Our starting design is a nanobody of 124 residues, modelled against an HTH cro/C1-type domain-containing protein, where it sits across helices and their adjoining loops.

Here is the target: MSERLANSLKDERARLNLTQADLATLVGVSRKTINTVENEVFVPSALLALKLAAALGKPVEAVFRVEYG

And here is the starting binder: DVQLVESGGGLVQPGGSLRLSCAASGRTSSLYAMGWFRQAPGKEREFIGAIILKIGKTYYAVSEKGRFTISRDNSKNTLYLQMNSLRPEDTAVYYCAAQRVLSRYGREENYDYWGQGTLVTVSS

Everything you will hear is computed: structures and outcomes both come from prediction, with no assay behind them. Residues are numbered sequentially along each chain, without an antibody scheme.

In the binder's CDR2, K54 and I55 lie against the target helix carrying D22, T25 and L26. Binder K57 forms a salt bridge with D22 and, like its neighbour Y59, hydrogen-bonds to the backbone of target N17. In CDR3, L102 and Y105 meet target L16, R104 rests on R15, and V101 on G57. CDR1 contributes Y32.

## Mutant 1: Y32S

Consider Y32S, which shrinks a CDR1 tyrosine resting on target A55. Relative to the starting design, predicted affinity is raised, and this mutant becomes the incumbent, the design on which we build.

Serine makes no lasting contact, and binder Y59 loses its hydrogen bond to target N17. The ring is apparently dispensable, but these contacts do not explain the gain.

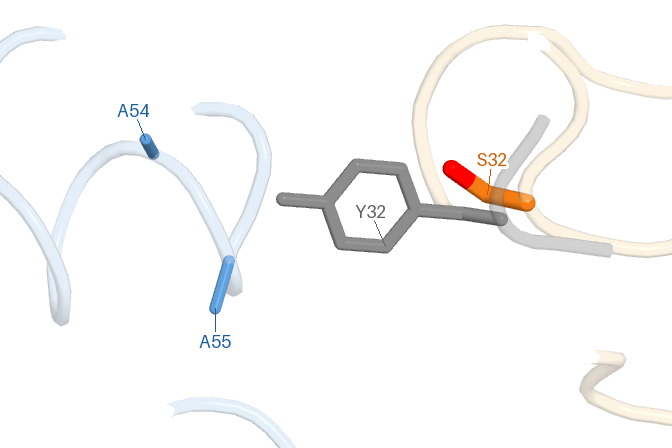
Y32S beside target A54 and A55, with the old side chain in gray, the new one in orange and target residues in blue. These views use one predicted model apiece and draw its polar contacts as dashes; a bond that most other predictions lack is treated as absent in the text.

## Mutant 2: Y105F

Next, Y105F removes the hydroxyl from a CDR3 tyrosine that lies against target L16 and hydrogen-bonds to its backbone. The computed verdict is strongly destabilizing for binding, so the incumbent stays.

Phenylalanine finds no stable hold on the target, although binder Y59 regains its bond to N17. In this pose, the hydroxyl probably keeps the ring anchored.

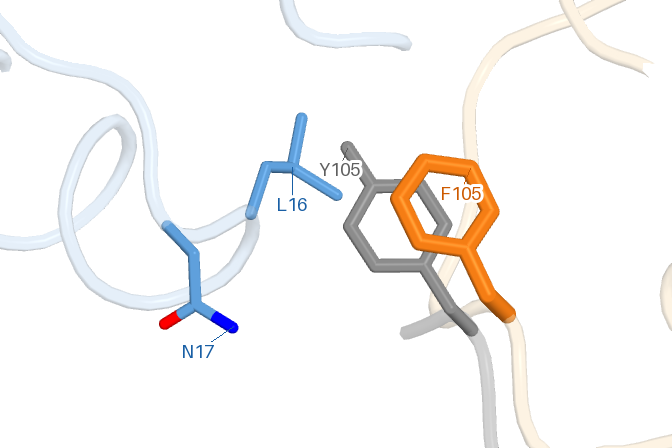
Y105F with target L16 and N17.

## Mutant 3: I52Y

I52Y puts a large aromatic into CDR2, where isoleucine only grazes target L18 and L26. Predicted affinity worsens, and we keep the incumbent.

The tyrosine leans on L18 and bonds to the backbone of target L16, and binder Y59 recovers its N17 bond. But binder K54 and K57 lose their hydrogen bonds to the target backbone, and K57 stops packing against D22. Fitting the ring here seems to cost its neighbours more than it earns.

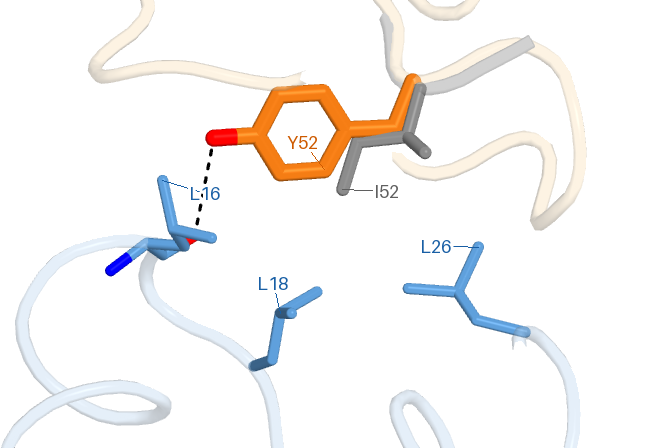
I52Y with target L16, L18 and L26.

## Mutant 4: I52V, S103L, R104Y

Now the swaps come together. I52V trims the side chain near target L18 and L26, S103L enlarges one that brushes R15 and L16, and R104Y replaces the arginine lying on R15. Bearing these, the binder is predicted to bind far less strongly, and none is kept.

No reliable pose emerges, so we cannot read new contacts or blame any single swap.

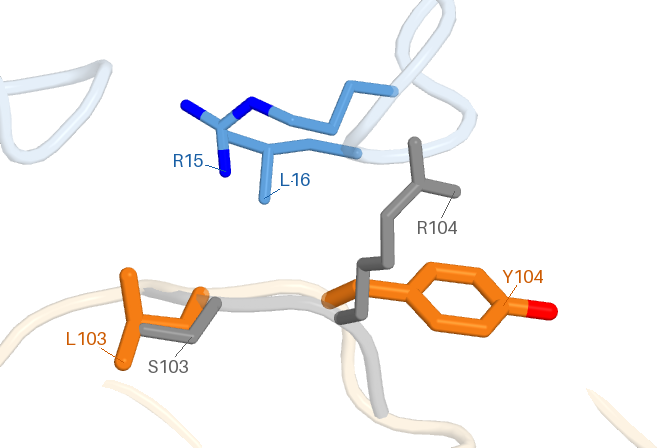
R104Y and S103L with target R15 and L16.

## Mutant 5: E108T

E108T removes a negative charge from a CDR3 position with no consistent target contact. Once it is introduced, the modelled binder is neither appreciably tighter nor weaker, and we retain the glutamate.

Threonine does not engage the target either, which plausibly explains the indifference.

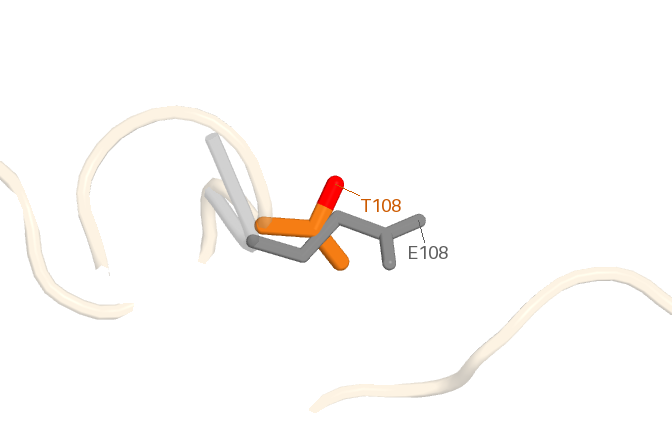
E108T, with no target residue close enough to draw.

## Mutant 6: Y105R

Y105R exchanges the ring that touches and hydrogen-bonds to target L16 for a flexible, positively charged chain. In silico, this should lower affinity sharply. The incumbent stands.

The binder can no longer be placed with confidence. Arginine can donate hydrogen bonds and phenylalanine offers a ring, yet neither substitutes, suggesting that this pose depends on tyrosine's combination of the two.

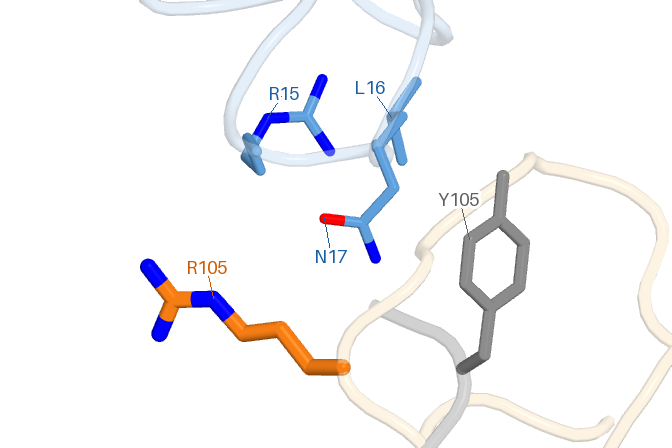
Y105R laid onto the earlier design's pose, with target R15, L16 and N17.

## Mutant 7: Y59M, L102G, R104P

Consider Y59M, L102G and R104P, which replace side chains resting on target N17, L16 and R15, respectively. Against the incumbent, expected affinity is greatly lowered, and we set the mutant aside.

Its pose is uncertain. Glycine loosens a backbone and proline constrains it, so CDR3 may be reshaped, but we cannot separate the three effects.

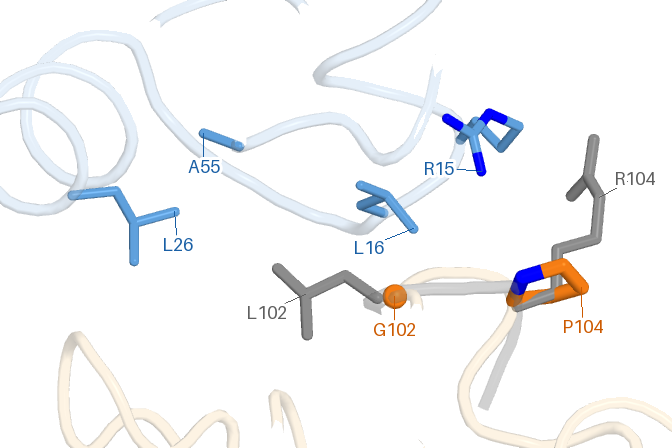
L102G and R104P laid onto the earlier design's pose, with target R15, L16, L26 and A55.

## Mutant 8: Y59L

Y59L changes only the CDR2 tyrosine lying against target N17, giving it a smaller, aliphatic replacement. The predicted verdict is stabilizing for binding. Our new incumbent carries Y32S and Y59L.

Leucine merely skims N17, and binder K57 loses its packing against target D22. Perhaps a smaller side chain fits more easily beside this target loop, although the contacts alone do not account for the improvement.

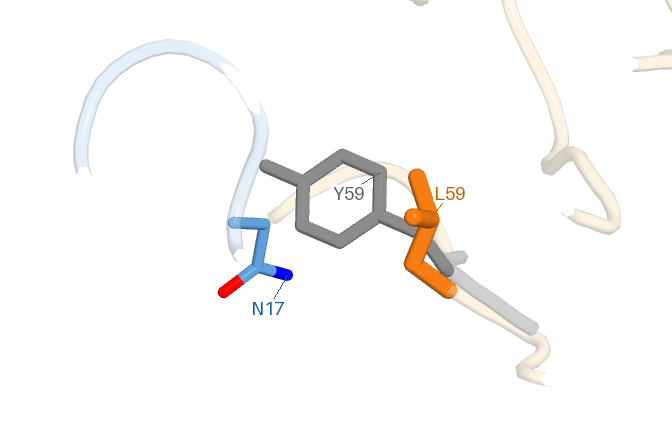
Y59L with target N17.

## Mutant 9: A33I

A33I adds branched bulk in CDR1, where alanine has no regular contact with the target. Computed affinity worsens greatly, so the incumbent is unchanged.

We get no trustworthy pose. The isoleucine might crowd nearby binder loops, but there are no contacts to confirm that.

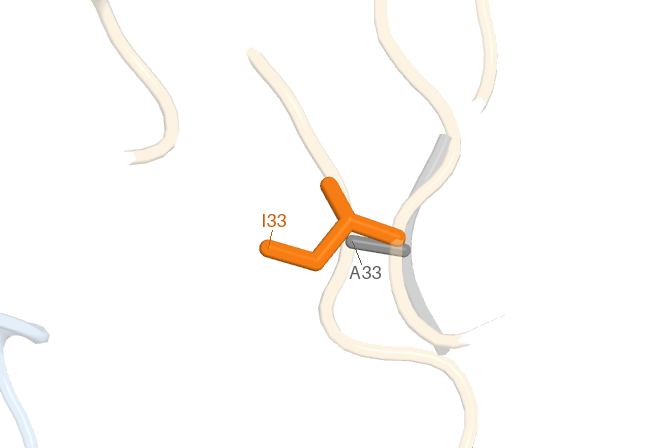
A33I laid onto the earlier design's pose, with no target residue close enough to draw.

## Mutant 10: K54M, I55F, R104E

K54M replaces a lysine that touches target L26 and bonds to its backbone. I55F enlarges the residue sitting on D22, T25 and L26, and R104E reverses the charge beside R15. With these swaps, the binder is expected to hold the target much less strongly, and we discard them.

The placement is unresolved. A glutamate near a target arginine looks attractive on paper, but this combination cannot tell us what it does alone.

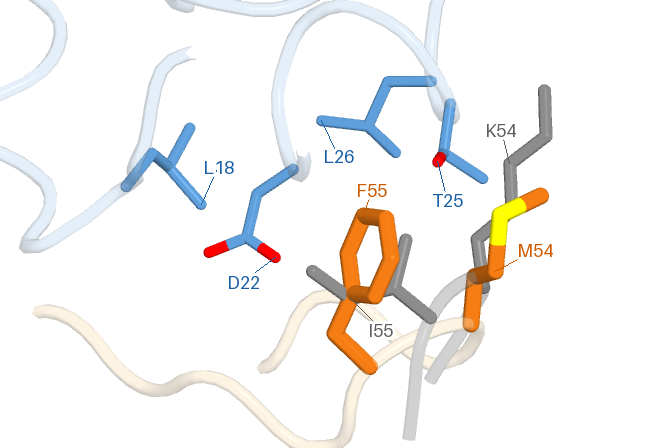
I55F and K54M with target L18, D22, T25 and L26.

## Mutant 11: K54V, K57L, V101L

K54V and K57L remove the lysines that bond to the target backbone at L26 and N17, while V101L lengthens the residue on target G57. Once they are introduced, the design becomes a far weaker binder in the prediction. We keep the incumbent.

No dependable pose is found. Valine and leucine side chains cannot make those hydrogen bonds or K57's salt bridge to target D22, so lost polar anchoring is a reasonable guess, though no swap is isolated.

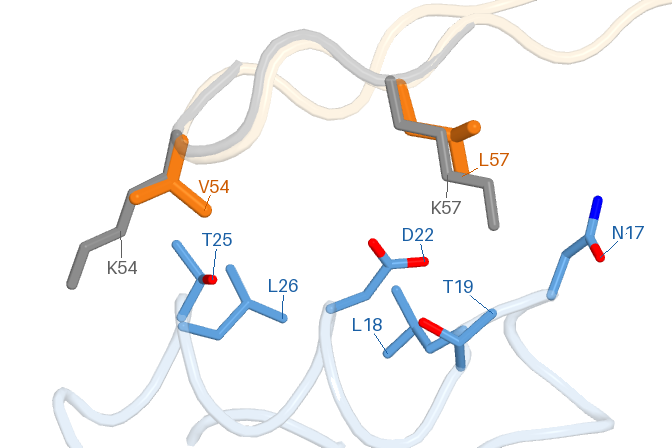
K57L and K54V laid onto the earlier design's pose, with target N17, L18, T19, D22, T25 and L26.

## Mutant 12: A33I, I52Y, Y105F

Here we combine A33I, I52Y and Y105F. In the incumbent, A33 has no steady partner, I52 grazes target L16, L18 and L26, and Y105 touches and hydrogen-bonds to L16. In silico, the trio should raise affinity, and all three swaps enter the new incumbent.

Each was unfavourable alone, but together they shift the pose. Y52 now lies on target L18 and L26 and bonds to the backbone of A55. F105 nestles against target L16, L56 and G57, while I33 still has no steady partner.

Elsewhere, binder L102 moves from L16 to L26 and A55, and K57 packs against D22 again. Binder K54 gives up its packing on L26, as V101 does on G57. The new pose apparently lets both rings find nonpolar surface, and the credit belongs to the combination.

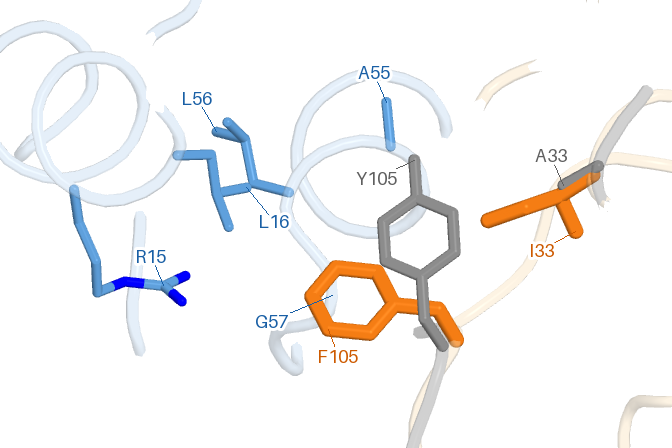
Y105F and A33I, with the old binder laid onto the new pose, beside target R15, L16, A55, L56 and G57.

## Mutant 13: Y52L

Consider Y52L, which replaces the ring spanning target L18 and L26 and bonding to A55. Relative to the incumbent, predicted affinity is much lower, so tyrosine stays.

Leucine keeps only the L26 contact. Binder K57 shifts its packing from D22 to L18, and binder L59 settles on L16. Hydrophobicity alone seems insufficient without tyrosine's reach and hydroxyl.

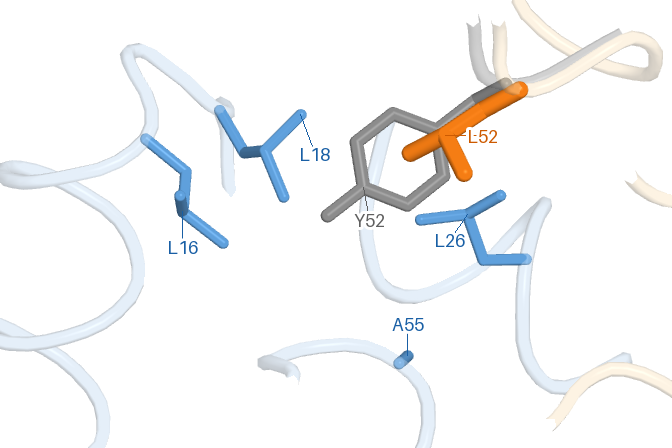
Y52L with target L16, L18, L26 and A55.

## Mutant 14: L59Y

L59Y restores the original tyrosine where leucine now just brushes target L16. The modelled verdict is heavily destabilizing for binding, and we keep leucine.

The tyrosine presses on L16, while binder F105 loses target L56. A bulky ring at 59 may unsettle the neighbouring packing. In both poses, leucine is preferred although it touches the target less.

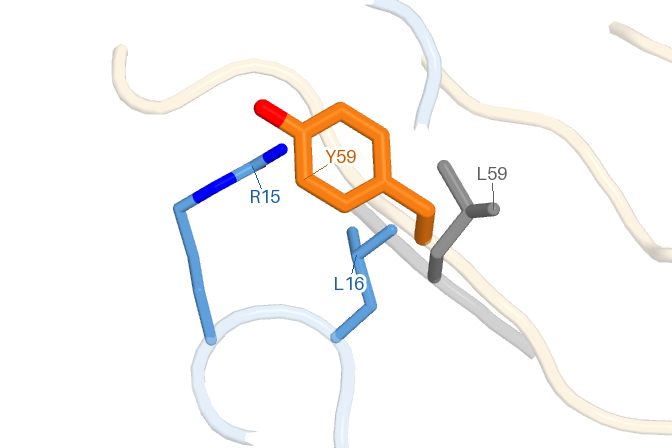
L59Y with target R15 and L16.

## Mutant 15: F105Y

F105Y returns the hydroxyl to the ring seated against target L16, L56 and G57. Expected affinity worsens, and phenylalanine remains.

Tyrosine hydrogen-bonds to target R15 and keeps L16 and G57, but loses L56. The hydroxyl that seemed to anchor the earlier pose may now draw the ring out of a nonpolar seat.

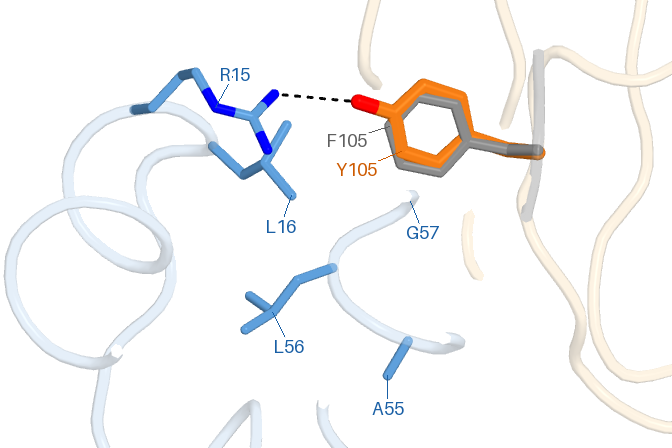
F105Y with target R15, L16, A55, L56 and G57.

## Mutant 16: Y52I

Y52I puts the original isoleucine in place of the tyrosine that contacts target L18, L26 and the A55 backbone. Bearing this swap, the binder is predicted to bind far less strongly, so the incumbent holds.

There is no convincing pose to inspect. Isoleucine served in the earlier arrangement, but alongside I33 and F105 the binder appears to depend on tyrosine here.

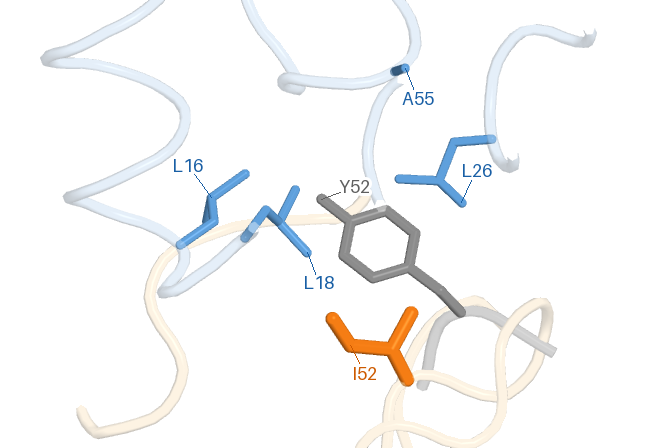
Y52I with target L16, L18, L26 and A55.

## What this target wants

The best design overall is mutant 12, carrying Y32S, A33I, I52Y, Y59L and Y105F. Its predicted binding is far better than the starting design's, and its interface is modelled with confidence.

Here is its sequence: DVQLVESGGGLVQPGGSLRLSCAASGRTSSLSIMGWFRQAPGKEREFIGAIYLKIGKTLYAVSEKGRFTISRDNSKNTLYLQMNSLRPEDTAVYYCAAQRVLSRFGREENYDYWGQGTLVTVSS

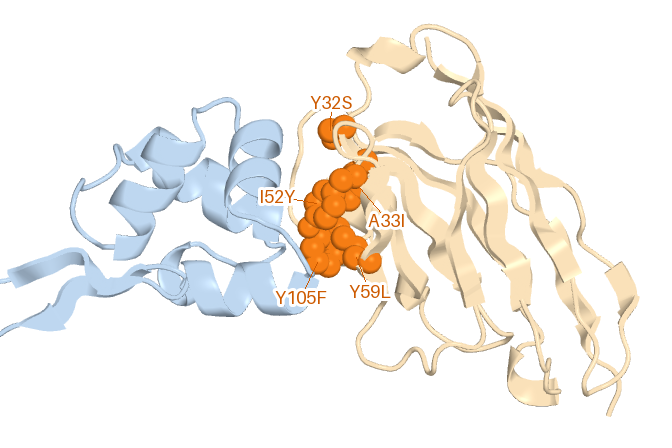
The whole final complex, with the target in pale blue, the binder in pale orange and side chains that differ from the start as orange spheres.

The predictions favor covering the target's leucines with nonpolar side chains, secured by a few polar links. At binder position 52, that means a tyrosine reaching across target L18 and L26 and bonding to the A55 backbone. At 105, it means a phenylalanine against L16, L56 and G57. Both preferences belong to the shifted pose, which arrives together with I33.

Around them, binder I55 covers target D22, T25 and L26, and L102 covers L26 and A55. Binder K57 supplies a positive charge for D22 and a hydrogen bond to N17, while the long R104 side chain lies along target G57, K58 and P59. These four were changed only in groups, so the case for keeping each is less direct.

Finally, the predictions favor serine over tyrosine at 32 and leucine over tyrosine at 59. In the final pose, they argue against an aliphatic residue at 52 or a hydroxyl at 105, and against gaining one contact at the expense of a well-seated neighbour.